# Tuning a minibinder against a hemerythrin domain

Target, a hemerythrin domain-containing protein from Micromonosporaceae: MIQDIVDFSSMQHDRIRRLCDEVDTAGRSGKQRLFNQLAELVSRHEFSDRKVIYPSVVDHTTGGAADAVACMVEAGNILRELSGLQRVAADDVTFDARFANLHRVLLNHMAHEERAEFPLLRLYVPAQRLHAMANEAHDVQTMRRRGSGRSGTSPAASRGAR

Starting binder, 73 residues: PKISEEEIEEIMEEALEIVAELVKMKKRSVFNEDELKEKVKKLRKLADRAGGNPDVRRLIYRLVFRYIEKVNE

Predicted complex (target, then binder):
Amino acid sequence: MIQDIVDFSSMQHDRIRRLCDEVDTAGRSGKQRLFNQLAELVSRHEFSDRKVIYPSVVDHTTGGAADAVACMVEAGNILRELSGLQRVAADDVTFDARFANLHRVLLNHMAHEERAEFPLLRLYVPAQRLHAMANEAHDVQTMRRRGSGRSGTSPAASRGAR
Amino acid sequence: PKISEEEIEEIMEEALEIVAELVKMKKRSVFNEDELKEKVKKLRKLADRAGGNPDVRRLIYRLVFRYIEKVNE
């Protein structure tokens, strides 16, 4: 069975929820790394939402378009707070409170998409297009990962490559 | 769908004002959820003024959406 955009996005929402819980419960030595992983995932996920999901909701549903605009504003706020928290050490006295607020806002944002956008996509968008959107979202996120430093599959010493 | 060119221009001008407000919300350090709801409600009312013409309504939302996308990144 071929994965569609709703399956793809829901899987990423579950990863984001799990990472948020891991950051909340992390000890001092792991919290910074886990938060950095969360920030990277959220940034890529929200970028593909803007490029693939929100335009389709606007183009194919009149009932969903206002929710897509609201979700885009929510995403902008999330990304700004995320960026602000990346400048704060994870053991800073303000980090836990700010992260708790970010966590709450992020959960609400994902729930908003799941209730207001995903059902409309499946109702109005042909299945073949939904599958193509999943590939588009994956490709967009892969291209987004340029120059953020090396990771898993790249050699650890590849940061000198250019 | 009997919307004059003048009415369309008025609707588009109001939509751009709403977009400007939404962009300002993104720049603030404190996110106000009630203000977002208010702006979205205004956008929905503008779309309703399009008189149920789905093409005009879709154009309004698409234009607003693209403007926010371009200004924000």

The binder's three helices meet a mostly helical site, where target V69, M72 and V73 form a nonpolar patch flanked by charged residues such as D59, R80 and R104. All structures and outcomes here come from computational prediction, without experimental checks.

Each design is built from and compared with the working design, the best so far. Residues belong to the binder unless marked as the target's.

## Design 1

Q: What does R57F/R62M/E73M do?

A: It is expected to reduce affinity sharply, and no reliable pose emerges. Methionine cannot replace the salt bridge from R62 to target D59. That loss may matter most, since R57 and E73 had little target contact, but it is not tested alone.

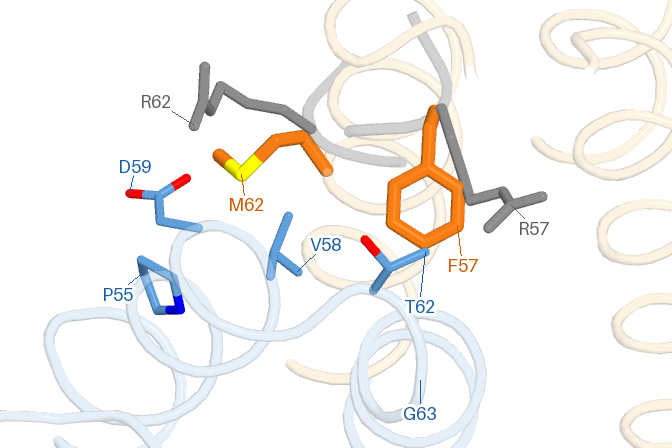
R62M and R57F on the earlier pose near target V58 and D59, with old side chains gray, new ones orange and target residues blue. Only one of the repeated predictions is pictured each time, with dashes for its possible hydrogen bonds; the discussion ignores those that don't recur across predictions.

## Design 2

Q: How does K26Q, in helix 1, fare?

A: It strongly outperforms in silico and becomes the working design. Lysine touched target G76 and made a backbone hydrogen bond to target R80. Glutamine shifts that bond to target N77 and also reaches target V73, while R28 and F31 gain backbone bonds. Removing a positive charge near target R80 may let this region settle.

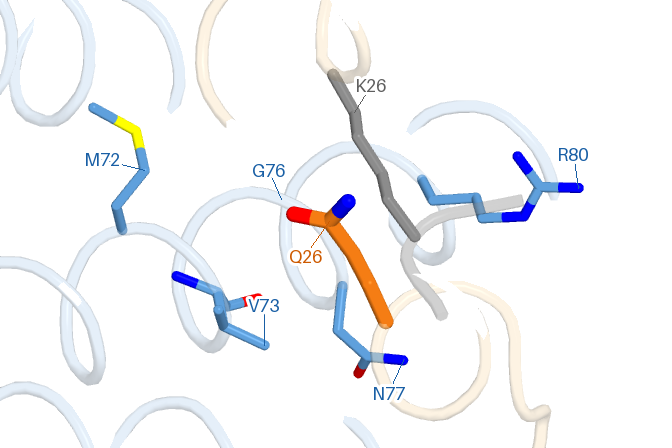
K26Q beside target V73, G76, N77 and R80.

## Design 3

Q: What follows from K27R/F31H?

A: The pair is expected to hurt badly. R27 stays by target R80. In the loop, F31 lay against target V73, E74, N77 and V105, whereas the more polar histidine only grazes V105 and loses the backbone bond to target R104.

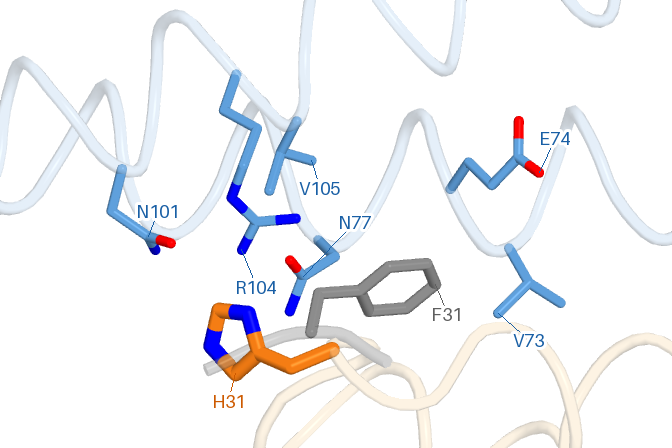
F31H among target V73, E74, N77 and V105.

## Design 4

Q: How does L22E/E69Q compare?

A: It underperforms severely in silico, with no dependable pose. L22 covered target V73, and E69 rested on target R50 and M72. A charge against the valine is plausibly costly, though either substitution could contribute.

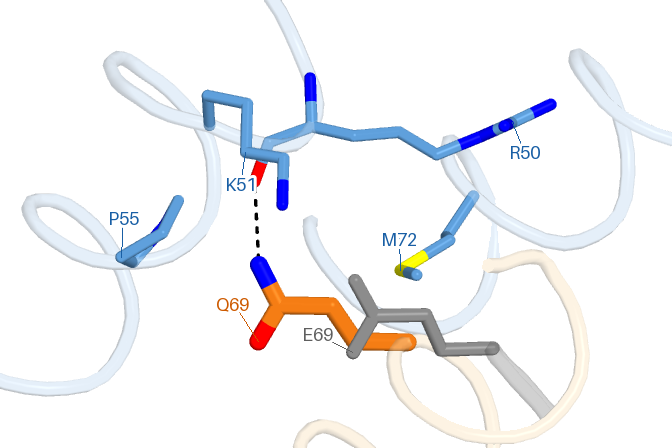
E69Q near target R50, K51 and M72.

## Design 5

Q: What about K27R alone?

A: Predicted affinity is essentially unchanged. Arginine leans on target R80 as lysine did, adding a backbone hydrogen bond without evident benefit. This points to F31H as the damaging substitution in design 3.

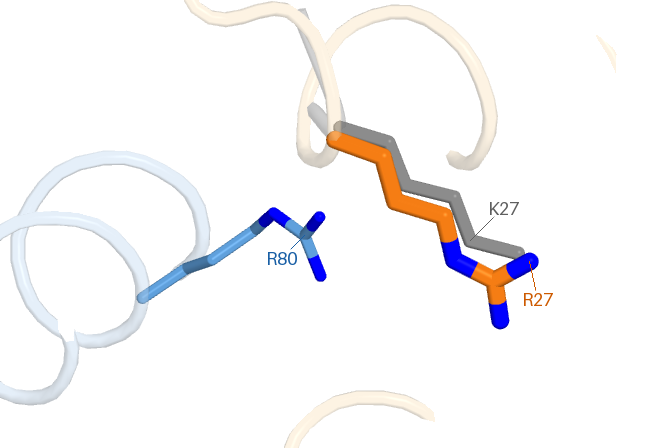
K27R beside target R80.

## Design 6

Q: What is the effect of Q26M?

A: It ties in silico, so Q26 stays. Methionine keeps the contacts with target V73 and G76 and the backbone bond to target N77, suggesting that glutamine's amide is dispensable.

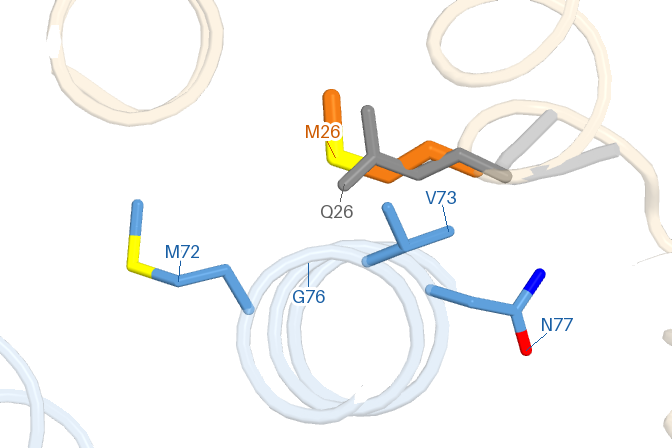
Q26M near target V73, G76 and N77.

## Design 7

Q: Where does K27Q/S29T/R44W lead?

A: It is expected to reduce affinity greatly, and its placement is uncertain. K27 touched target R80, S29 made a backbone bond to target N101, and R44 in helix 2 paired with target D67. Tryptophan is bulky and cannot form that salt bridge, but the cause remains unresolved.

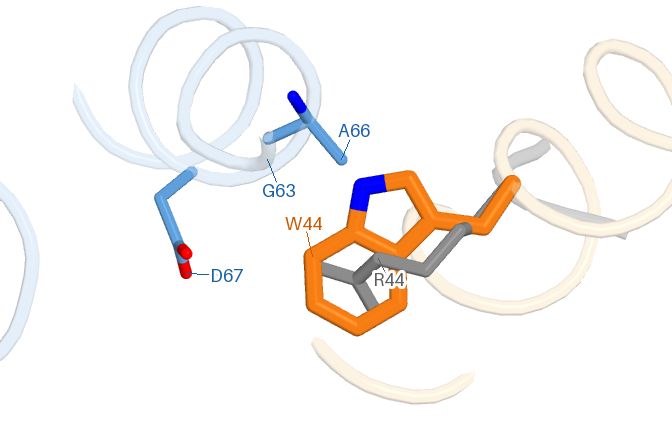
R44W on the earlier pose, by target A66 and D67.

## Design 8

Q: How does Q26N/F31S/L36Y perform?

A: It underperforms in silico, and the pose shifts. N26 keeps the backbone bond to target N77, but little S31 has none of phenylalanine's steady contacts. Y36 hydrogen-bonds to target E74 while giving up leucine's packing on target A70 and V73, and E33 loses target R104. Reduced nonpolar coverage is a likely cost.

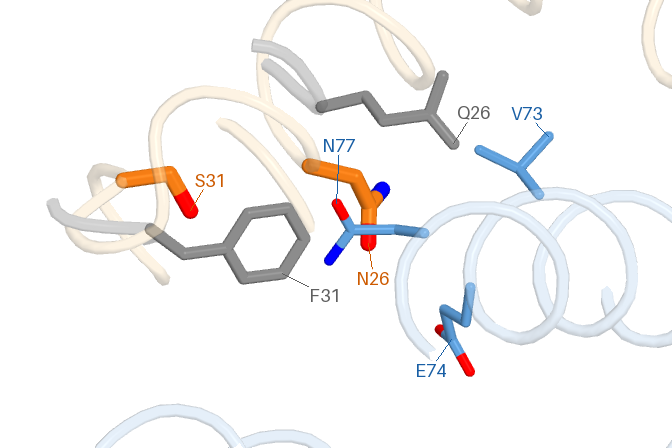
Q26N and F31S near target V73, E74 and N77, with the old binder laid onto the new pose.

## Design 9

Q: What happens with V40I/F65L?

A: This pair is expected to enhance affinity and is carried forward. In helix 2, the longer isoleucine adds target V69 to valine's contacts with target A66 and A70. In helix 3, leucine keeps target Y54 and M72, trading target P55 and V58 for V69. Both may improve the fit around that valine, even as R44 loses its salt bridge.

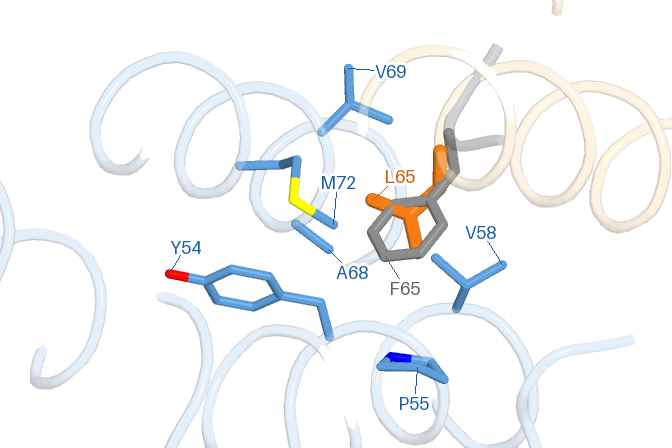
F65L among target Y54, P55, V69 and M72.

## Design 10

Q: What does V19A/M25I/E69Y bring?

A: It is expected to help, and all three substitutions join the working design. Position 19 has no steady target contact either way, and position 25 only brushes the surface. Tyrosine gives up glutamate's salt bridge to target K51, keeps target M72, and adds packing and a backbone bond with target R50. That is the most visible change, although its share of the gain is unknown.

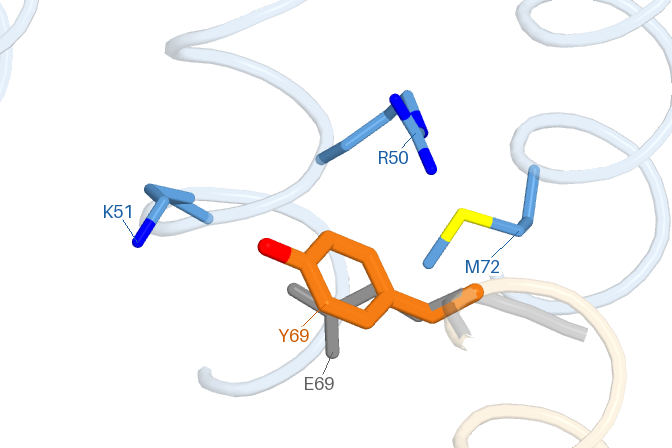
E69Y beside target R50, K51 and M72.

## Design 11

Q: How does Y69F fare?

A: The two designs are about level in silico. Phenylalanine lies against target R50, K51 and M72 without the backbone bond, so neither that bond nor tyrosine's hydroxyl seems essential.

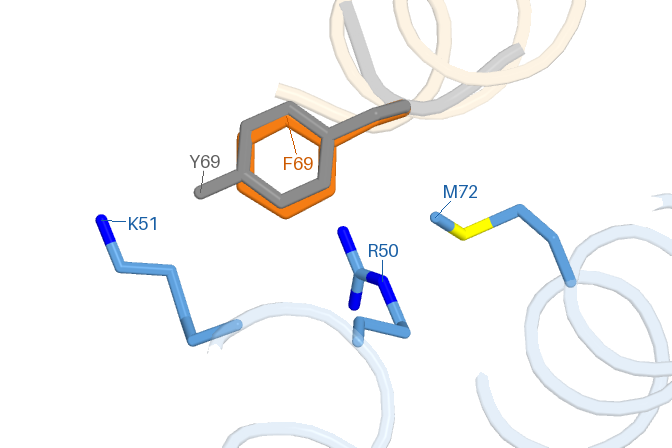
Y69F near target R50, K51 and M72.

## Design 12

Q: What comes of I25M/Q26R/E33N?

A: It is expected to hurt. M25 has no lasting target contact, and R26 restores a positive charge while losing the backbone bond to target N77. Neutral N33 drops glutamate's salt bridge to target R104 and hydrogen bond to target N108. These losses may together loosen the intervening loop.

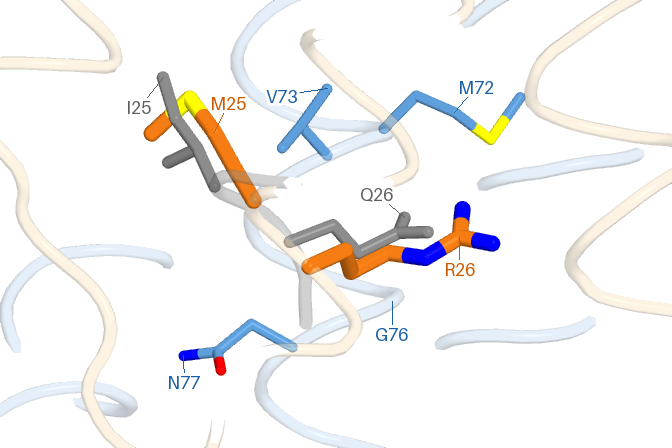
Q26R and I25M near target V73, G76 and N77.

## Design 13

Q: How does E33M/I68F/Y69V compare?

A: Affinity is expected to fall. M33 touches target N108 but cannot pair with target R104. F68 covers target M72 and V73 as isoleucine did, while the short valine at 69 keeps target R50 and loses M72. Changes at either edge of the site could be responsible.

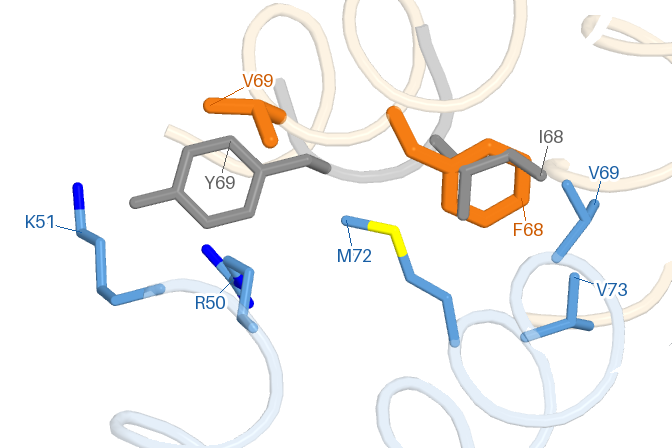
I68F and Y69V by target R50, M72 and V73.

## Design 14

Q: What does L22A/F31Y/Y69H do?

A: It underperforms markedly in silico. Alanine scarcely reaches target V73, and Y31 only skims target N77 and V105, perhaps because its hydroxyl fits poorly. H69 still meets target R50 and M72, so suspicion falls mainly on the other two.

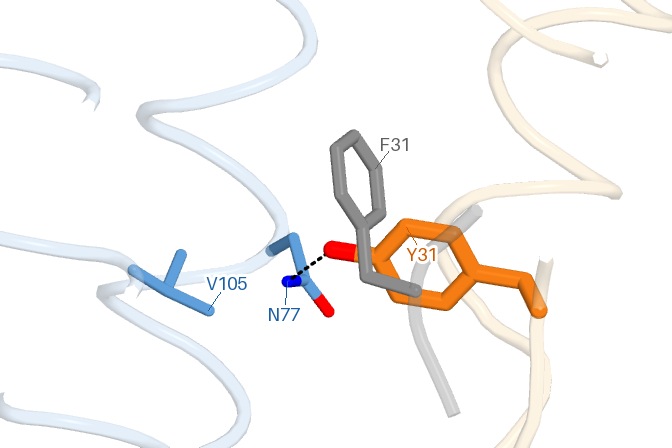
F31Y near target N77 and V105, with the old binder laid onto the new pose.

## Design 15

Q: What is the result of R44E/Y69D?

A: No real change in affinity is expected. R44 was by now only grazing the target, and glutamate rests on target A66. D69 keeps target M72 and forms a salt bridge with target R50, so charge pairing may stand in for a ring here.

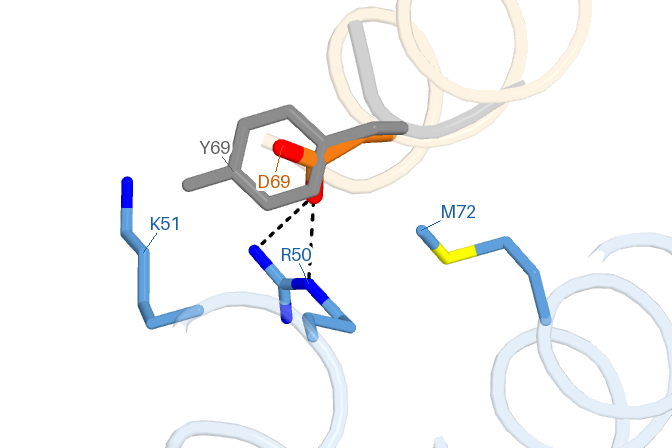
Y69D beside target R50, K51 and M72.

## Design 16

Q: How does E33A/L43M/R44F perform?

A: It is expected to hurt severely, leaving no trustworthy pose. Alanine cannot make E33's bonds to target R104 and N108, methionine replaces the leucine on target V69, and phenylalanine puts a nonpolar ring near target D67. Their effects cannot be separated.

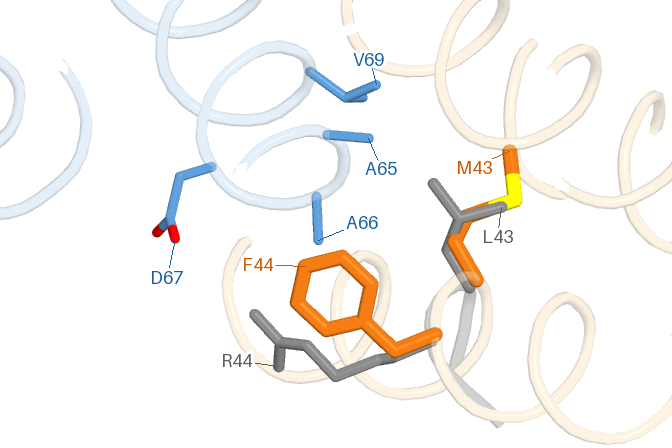
R44F and L43M on the earlier pose, near target A66, D67 and V69.

## Design 17

Q: What follows from Q26T/R58H?

A: It roughly matches the working design in silico. Threonine trades target G76 for V73 and preserves the backbone bond to target N77. In helix 3, histidine still touches target V58 and hydrogen-bonds to target D59, apparently covering for arginine's bonds to their backbone.

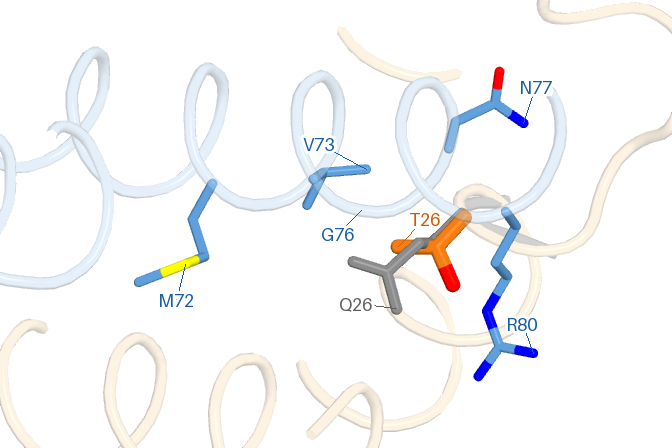
Q26T near target V73, G76 and N77.

## Design 18

Q: What about E33D/N72F?

A: The pair is expected to be neutral. The shorter aspartate hardly reaches target R104 and N108. Phenylalanine spreads over target R50, M72, A75, G76 and L79, where asparagine made little contact. A gain may offset a loss, or both may be minor.

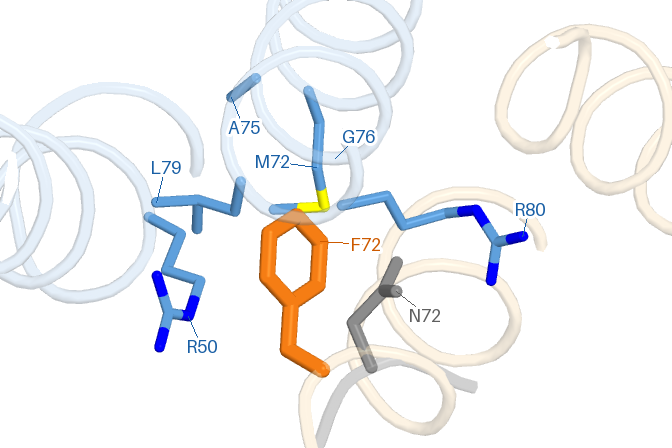
N72F against target R50, M72, A75, G76 and L79.

## Design 19

Q: How does L22W/F31Y/R62Y fare?

A: A large drop in affinity is expected, and the pose is unresolved. Tryptophan may crowd target V73 where leucine fitted, Y31 adds a hydroxyl to a closely packed ring, and Y62 removes the salt bridge to target D59. Any of these could contribute.

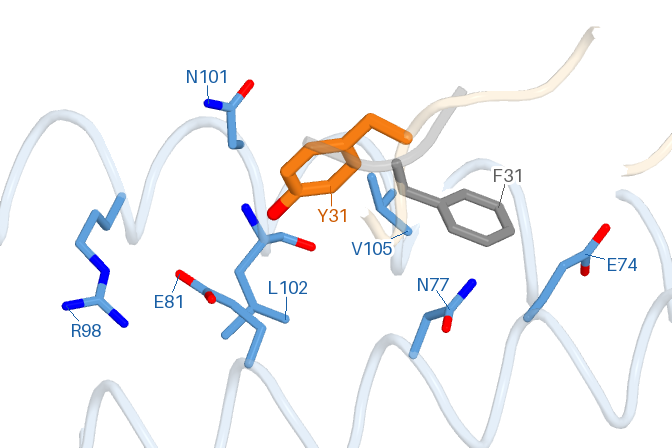
F31Y near target E74, N77 and V105.

## The final design

Design 10 is the best overall, carrying V19A/M25I/K26Q/V40I/F65L/E69Y. It far outperforms the starting binder in silico, and its interface is predicted with confidence.

Final sequence: PKISEEEIEEIMEEALEIAAELVKIQKRSVFNEDELKEKIKKLRKLADRAGGNPDVRRLIYRLVLRYIYKVNE

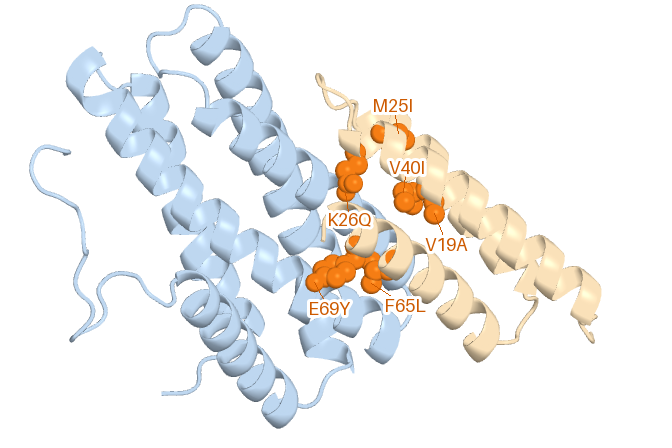
The final complex, with the target pale blue, the binder pale orange and side chains that differ from the start as orange spheres.

## What this target wants

The predictions favor nonpolar coverage of target V69, M72 and V73 by L22, L36, I40, L43, L65 and I68. They also favor phenylalanine at 31, reaching from target V73 to V105. Every design with histidine, serine or tyrosine there underperforms, as does every design replacing L22, though always alongside other substitutions.

Position 26 does best with an uncharged side chain that preserves the backbone bond to target N77. Glutamine and methionine both serve, and threonine appears to. Position 69 is more permissive, accepting tyrosine, phenylalanine or, alongside R44E, aspartate against target R50 and M72.

At the edges, the predictions favor an acid at 33 near target R104 and arginine at 62 opposite target D59. They caution against neutralizing either, placing a positive charge at 26 or putting a bulky aromatic at 44, although most of this evidence comes from combined substitutions.